Researcher: How can a small helical protein cover an exposed hydrophobic helix while also accommodating a nearby patch of arginines? That is the problem at this site on the HTH-type transcriptional repressor PurR from Pseudovibrio sp. WM33.

The target sequence is: MLYKLPSASVILSGQDQSMRVDTVAPSNRFGAKLATVHLLELGHKKIALLTWGNRRVAKQWTEGFLDAFRQAGLNVPVSDIIDVGDNQQDVVETNFRKWLSKHNGPSPYSAFFCSTDNVALGAMNALQNHGYSVPNDISIMGFDNALFGKLSSPSLSTIHVPMEETGHVALNLLEEALTLPDGERSARRVELGCRLILRNSTGVPNSSFSKS

The starting 71-residue minibinder is: NRFPAILAMLLAFAMEMVDGDDDEEEKEELEEETEEIIEKVMKKRGEGADLRDLLEEIMEQIMELIRRYRR

Computed backbone of the complex, before any changes:
Amino acid sequence: MLYKLPSASVILSGQDQSMRVDTVAPSNRFGAKLATVHLLELGHKKIALLTWGNRRVAKQWTEGFLDAFRQAGLNVPVSDIIDVGDNQQDVVETNFRKWLSKHNGPSPYSAFFCSTDNVALGAMNALQNHGYSVPNDISIMGFDNALFGKLSSPSLSTIHVPMEETGHVALNLLEEALTLPDGERSARRVELGCRLILRNSTGVPNSSFSKS
Amino acid sequence: NRFPAILAMLLAFAMEMVDGDDDEEEKEELEEETEEIIEKVMKKRGEGADLRDLLEEIMEQIMELIRRYRR
Repeated sequence: MLYKLPSASVILSGQDQSMRVDTVAPSNRFGAKLATVHLLELGHKKIALLTWGNRRVAKQWTEGFLDAFRQAGLNVPVSDIIDVGDNQQDVVETNFRKWLSKHNGPSPYSAFFCSTDNVALGAMNALQNHGYSVPNDISIMGFDNALFGKLSSPSLSTIHVPMEETGHVALNLLEEALTLPDGERSARRVELGCRLILRNSTGVPNSSFSKS
Repeated sequence: NRFPAILAMLLAFAMEMVDGDDDEEEKEELEEETEEIIEKVMKKRGEGADLRDLLEEIMEQIMELIRRYRR
């Protein structure tokens, strides 16, 4: 009840398909596309998405991942989208270690795009404990640009989600909604772009590792 | 009194930014923390505070809350 919005004057985040109220959000779909395009441009052909959940944002990550392959004229099987079960780093590490243990021989993928930095760190720990070198054997790309990603070894390549700027835009829209008559403004849909942050967890594919 | 309008809009914003699933306990926690932030800032600044200054302080704390829930 407390979160029920007036129809005409309220700031919303996410997507409002009716265009009745203002909305502002980062483009998670575009961010996921950026991450995946970068891996493709490095020469990776076998890339998997490590993701979790079935919320709207999870669909956006998946759609952005698929958009990158579509832009490259490539198809990607559903099996390249891997559910790691949770966003908790320890849970991700455990589940991904089990996934790795099911494969006899080398990893079928040379790169993983991870739907969050937590997933990326869990996956990186699992890979390193399984004997892989990041990025020399396998590249890892994260999402969110969390502070702890700078401190990992290797430091985590990721996507910066412009949360501070989103908050500033939301503030401006909220102030307008509280001070201006309804008839003096149109509802607005603001979508903020993400940025690629290159660190040390991504690199060109190791040709001796990848089987094509 | 601008508190109910500010609360409703910022709670809706926080809920959408967190992109929570059907976890009713998480939603209730977010509602309580959002209300506490707004109430504390409004009490501290008083009803005569400039609207922009009030909203800036509230939004800063709401964004910190959102980051914690999104982690």

Modeller: Each step mutates the binder and compares it with the running best. All structures and binding effects here come from computation, not measurement.

Researcher: Does R67W give the target a stronger partner than the starting design?

Modeller: Yes, a stronger predicted partner, and the new running best. In binder helix 3, Arg67 only grazes target Met163 and Glu164, whereas tryptophan rests against Met163. Its broad ring probably covers the methionine better.

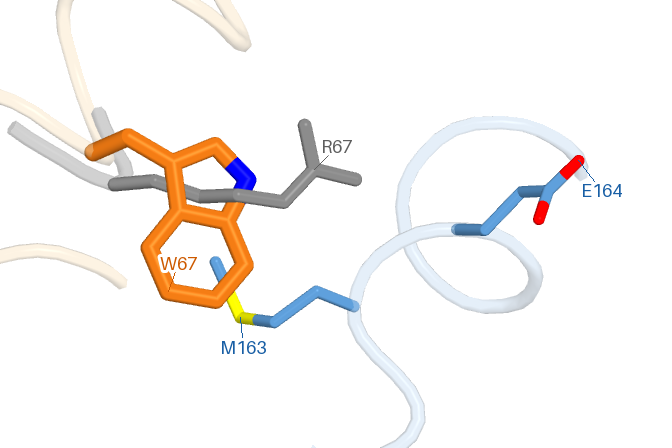
R67W beside target Met163 and Glu164, with the old side chain gray, the new one orange and target residues blue. Throughout, dashed lines are the polar contacts of just the one model drawn; the text goes by what most predictions agree on, which may be fewer bonds.

Researcher: Would you expect N1S, M15S, E16I and D19G to destabilise the complex?

Modeller: No, predicted stability stays about the same, so the running best stands. Binder position 16 trades its salt bridge to target Arg56 for packing against Thr23 and Ala25. Binder Gly19 lacks aspartate's bridge to target Arg55 but hydrogen-bonds to the Arg56 and Val57 backbone. Positions 1 and 15 make no lasting contact.

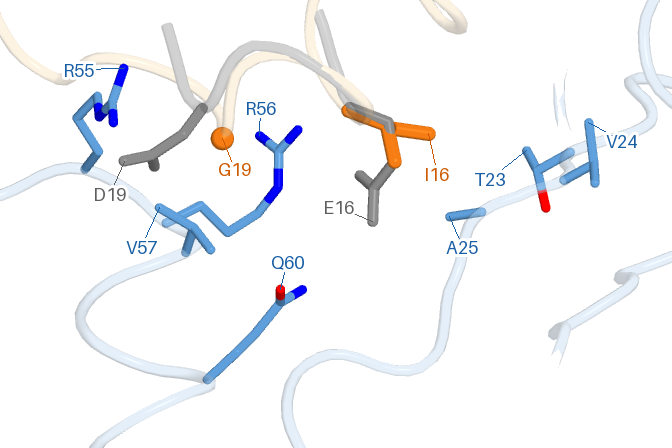
E16I and D19G near target Thr23, Ala25, Arg55, Arg56 and Val57.

Researcher: For binding, is the D22S, L55I, I66H variant an improvement or a regression?

Modeller: A large predicted regression, with a different pose. Binder Leu55 nestles among target Leu171, Leu174, Glu175 and Leu178; isoleucine meets Gly167 instead, perhaps because its branching fits poorly. The other mutations lose contacts with target Arg55 and Met163, so blame may be shared.

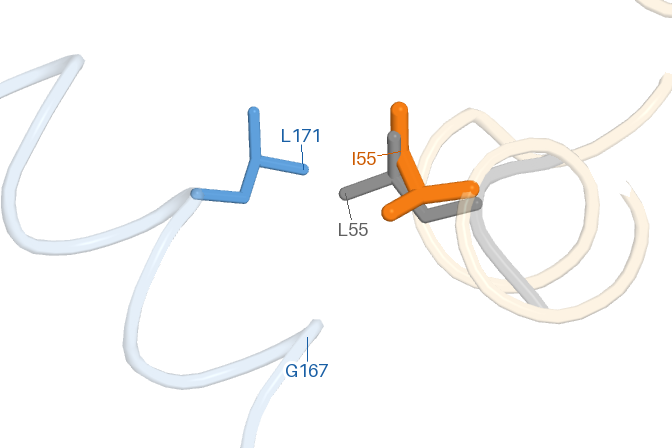
L55I near target Gly167 and Leu171, with the old binder overlaid on the new pose.

Researcher: Tell me what A5K, D19G and R71Q do to affinity.

Modeller: They raise predicted affinity and carry forward. In helix 1, binder Ala5 only brushes target Leu178; the longer lysine lies against Ala177 and Leu178, hydrogen-bonds to Ala177's backbone and pairs with Asp182. Binder Gly19 and Gln71 use their backbones to bond with target Arg56 and Asn87, respectively. The pose shifts, and no mutation earns sole credit.

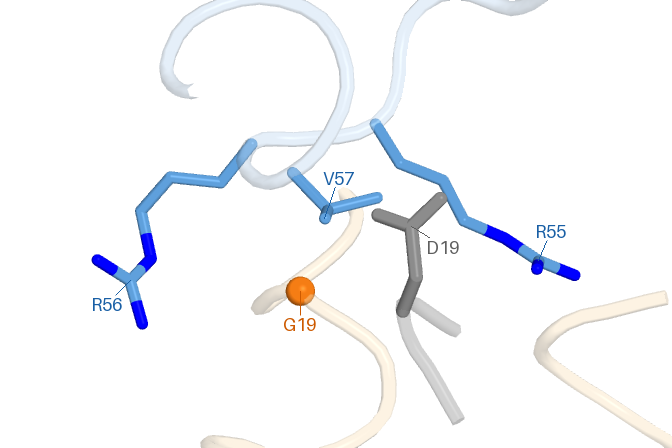
D19G beside target Arg55, Arg56 and Val57.

Researcher: Could you check whether K5I with E16I makes a stronger partner?

Modeller: No, an equivalent one in the model, so neither is kept. Salt bridges to target Asp182 and Arg56 disappear, while binder Ile5 contacts target Leu178 and binder Ile16 contacts target Thr23 and Ala25. Nonpolar packing may offset the lost charge pairs.

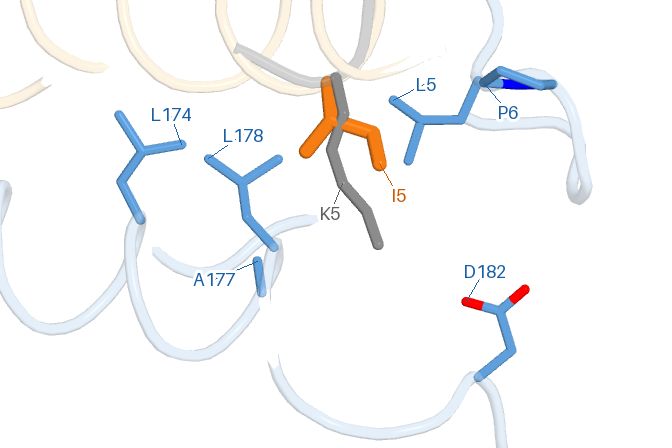
K5I near target Leu174, Ala177, Leu178 and Asp182.

Researcher: Would K5E, E16D and R52Q destabilise the complex?

Modeller: Yes, it is predicted to be greatly destabilised, and the pose shifts. Binder Asp16 still pairs with target Arg56, but position 5 loses its bridge to target Asp182 and may now repel it. Replacing binder Arg52 also removes the bridge to target Glu175, the hydrogen bond to Asn172 and packing against Leu171.

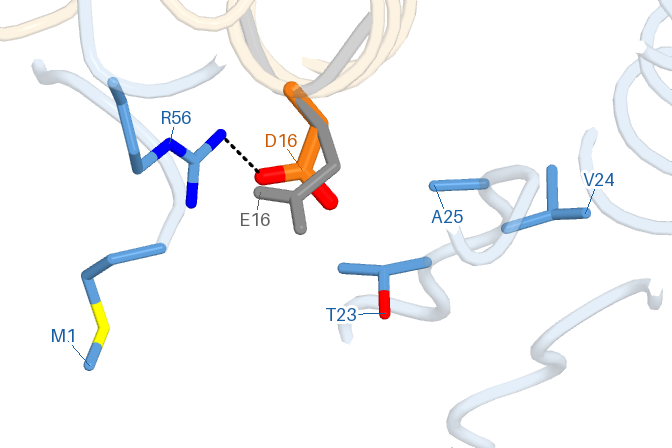
E16D near target Thr23, Ala25 and Arg56.

Researcher: Is the N1F, E16N, V18L, L51Y variant an improvement or a regression?

Modeller: A large regression in modelled binding. Binder Asn16 meets target Ala25 and replaces the Arg56 salt bridge with a hydrogen bond. Position 1 stays free, 18 still skims target Arg55 and Val57, and 51 still contacts target Leu178. These modest changes don't explain such a drop.

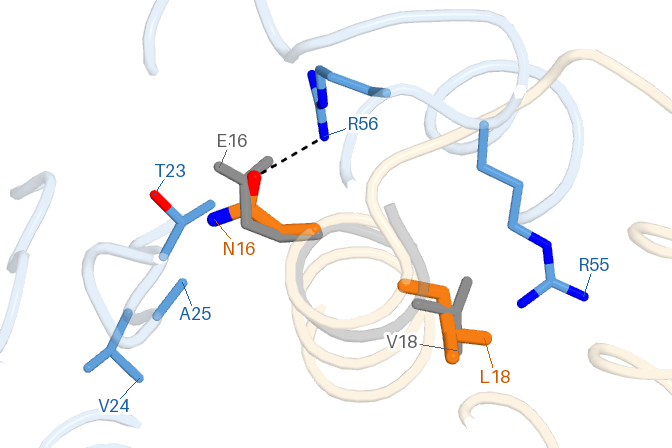
E16N and V18L near target Ala25, Arg55 and Arg56.

Researcher: What do G20A and D23M do to affinity?

Modeller: They raise computed affinity and join the running best. In the binder's loop, Ala20 lightly touches target Arg55 as well as Arg56, which glycine already grazes. Position 23 has no stable contact before or after. The contacts leave the gain unexplained, though alanine may stiffen the loop.

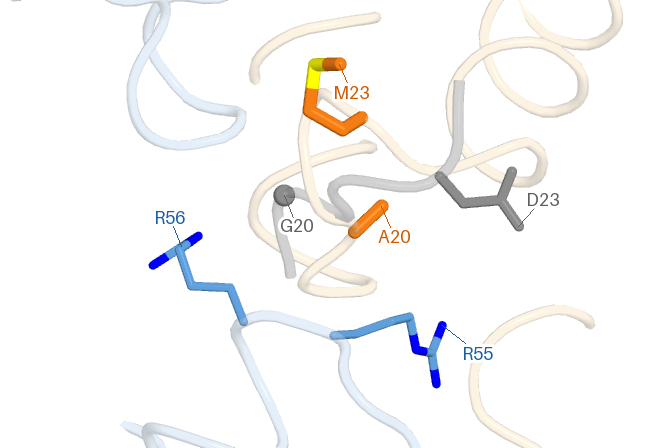
G20A and D23M with target Arg55 and Arg56.

Researcher: Do A8K, E24P, I62V and W67Y give the target a stronger partner?

Modeller: Yes, a stronger one by prediction, and all are kept. Binder Lys8 reaches target Met19 and Val21, which alanine does not, plausibly using its hydrocarbon stem. Binder Tyr67 sits against target Met163, whereas the tryptophan by now only grazes target Ala146. Positions 24 and 62 stay off the interface but could contribute indirectly.

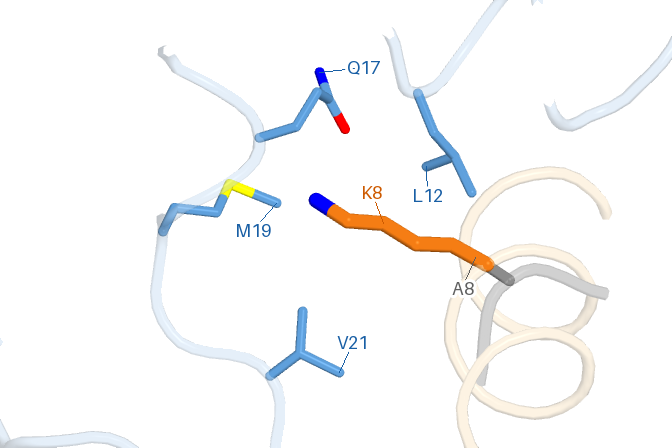
A8K near target Leu12, Gln17, Met19 and Val21.

Researcher: Should R2F, D22E, R52L and R70D destabilise the complex?

Modeller: Yes, it is expected to be less stable. Binder Asp22, Arg52 and Arg70 give up salt bridges to target Lys59, Glu175 and Asp144, respectively, while position 2 keeps its contact with target Leu178. Lost charge pairing is a plausible cause.

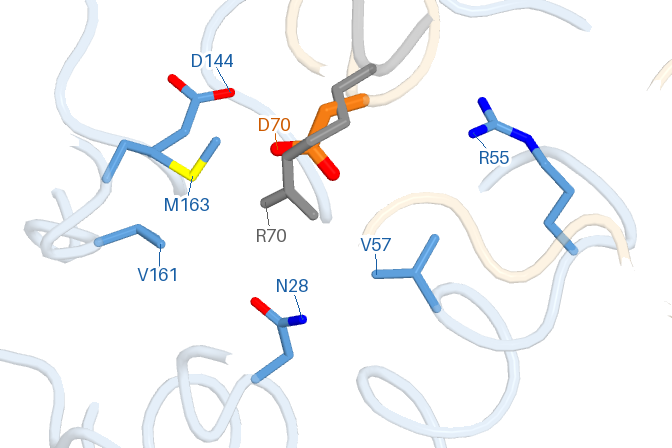
R70D near target Arg55, Asp144 and Met163.

Researcher: In binding terms, is R2K with E16I an improvement or a regression?

Modeller: A severe predicted regression, with the binder docked differently. Position 2 leaves target Leu178, and position 16 loses target Ala25 and its bridges to Arg56 and Arg189. Earlier variants tolerate E16I, so its effect may depend on the surrounding sequence.

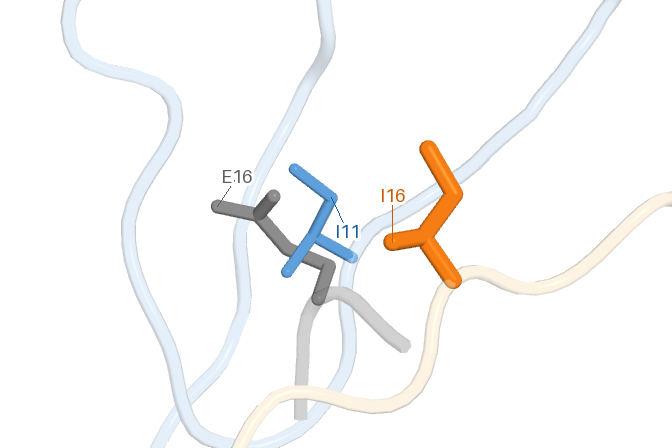
E16I near target Ile11, with the old binder overlaid on the new pose.

Researcher: Tell me what R2K with D21E does to affinity.

Modeller: It leaves predicted affinity about unchanged, and the running best stays. Binder position 2 still leans on target Leu178, and loop position 21 still pairs with target Arg56. Both preserve charge, and R2K alone seems unlikely to explain the previous step.

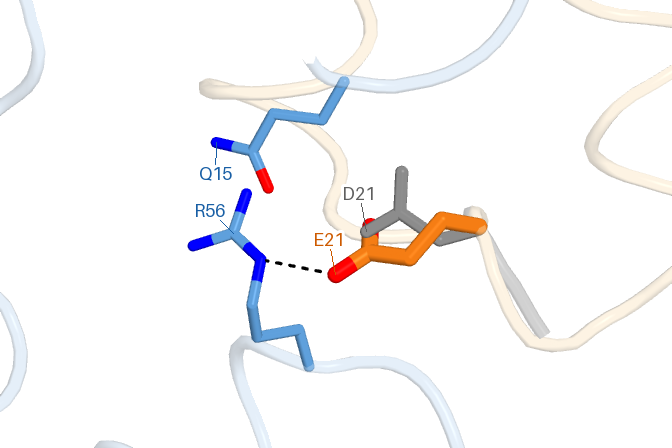
D21E near target Gln15 and Arg56.

Researcher: Does G19E with M59T make a stronger partner?

Modeller: No, a far weaker predicted one, with no reliable placement from which to read new contacts. Beforehand, binder Gly19 bonds to target Arg56's backbone, and binder Met59 covers target Ala170 and Leu171. Glutamate might strain the loop, or short, polar threonine might leave a gap.

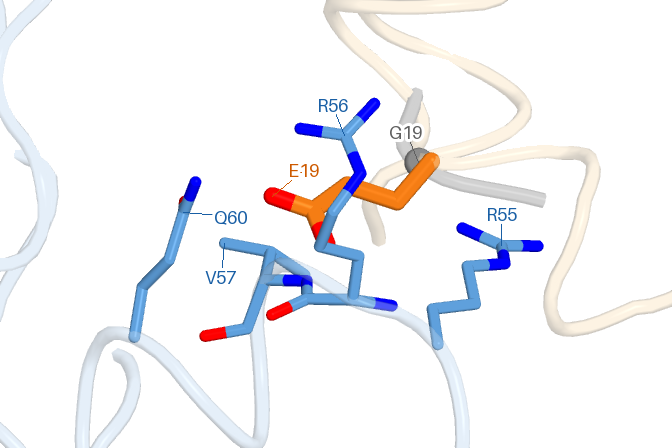
G19E near target Arg55, Arg56 and Val57, with the variant overlaid on the earlier pose.

Researcher: Would you expect V18N, E31Y and Y69E to destabilise the complex?

Modeller: Yes, markedly, according to the prediction. Binder Val18 and Tyr69 both press against target Arg55; asparagine hydrogen-bonds to it instead, and glutamate hardly reaches it. Binder Tyr31 gains a contact with target Ala8. The arginine may benefit from being covered by larger nonpolar surfaces.

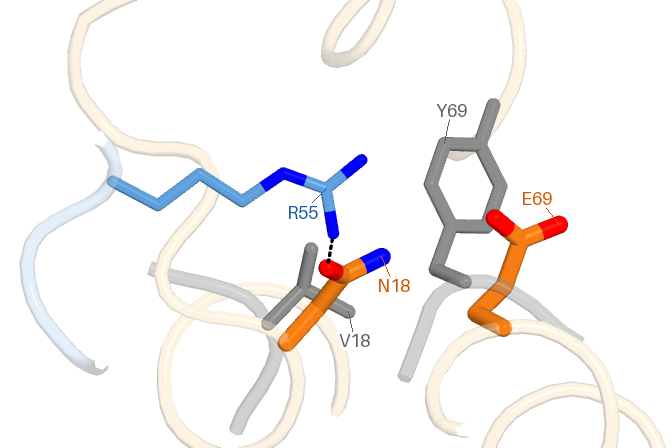
V18N and Y69E beside target Arg55.

Researcher: Is the L11M, E35M, M63T variant an improvement or a regression?

Modeller: A large regression in computed binding. Binder Met63 lies over target Met163 and Gly167, and threonine reaches neither. Glycine leaves room that a long side chain can fill, making M63T the likeliest cause, though it isn't isolated. Positions 11 and 35 have no persistent contact either way.

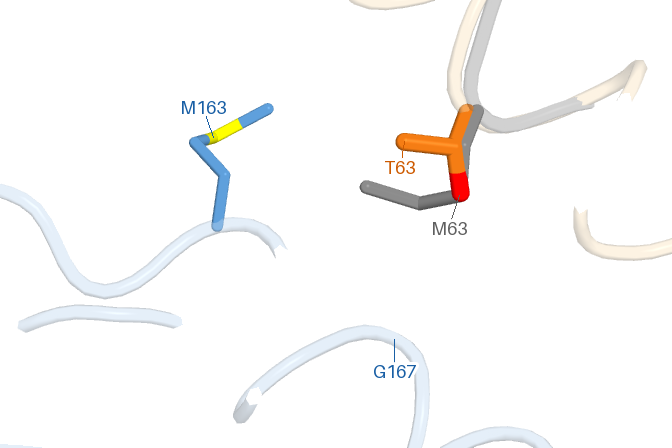
M63T beside target Met163 and Gly167.

Researcher: What do E26V, E31Q and E56D do to affinity?

Modeller: They lower predicted affinity. In helix 2, binder Val26 cannot keep glutamate's bridge to target Arg55, and position 31 stays out of contact. Binder Glu56 lies against target Leu171, which the shorter aspartate scarcely reaches. Either loss could matter.

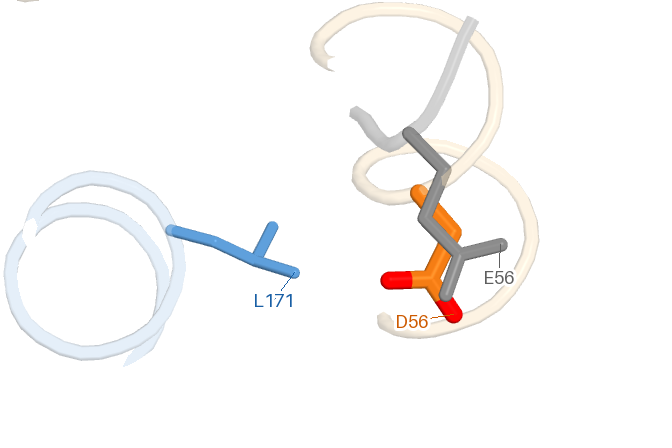
E56D beside target Leu171.

Researcher: Which design is best overall?

Modeller: The one carrying A5K, A8K, D19G, G20A, D23M, E24P, I62V, R67Y and R71Q. It is predicted to bind far better than the start, with a confidently modelled interface.

Its sequence is: NRFPKILKMLLAFAMEMVGADDMPEEKEELEEETEEIIEKVMKKRGEGADLRDLLEEIMEQVMELIYRYRQ

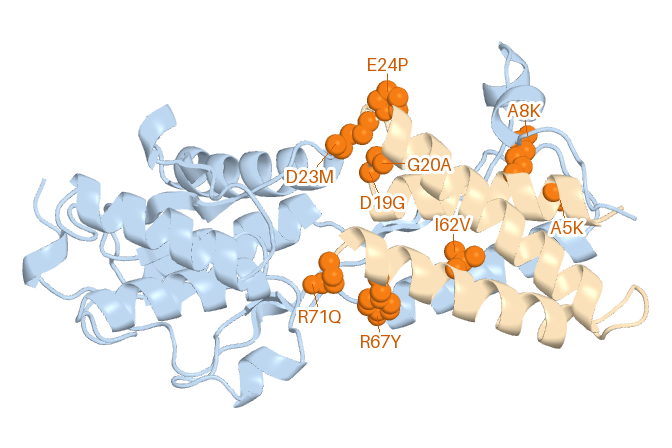
The final complex, with the target pale blue, the binder pale orange and side chains that differ from the start as orange spheres.

Researcher: What does this target want from a binder?

Modeller: The predictions favor a hydrophobic face along the target helix from Met163 to Leu178. Binder Ile6, Met9, Leu10, Phe13 and Met17 supply part of it, though no step varies them. Leu55, long side chains at 59 and 63, and an aromatic at 67 extend it.

Around that face, they favor complementary charges: binder Lys5, Arg52 and Arg70 opposite target Asp182, Glu175 and Asp144, and binder acids at 16, 21, 22 and 26 opposite target Arg55, Arg56 and Lys59. The best design also has binder Lys8 against target Met19, glycine at binder 19, and binder Val18 and Tyr69 covering target Arg55.

Most mutations come in groups, so individual preferences remain inferences, and isoleucine is sometimes tolerated at 5 and 16. The predictions argue against beta-branched residues at 55, 59 and 63, acids at 5 and 70, losing the charge at 52, and uncovering target Arg55.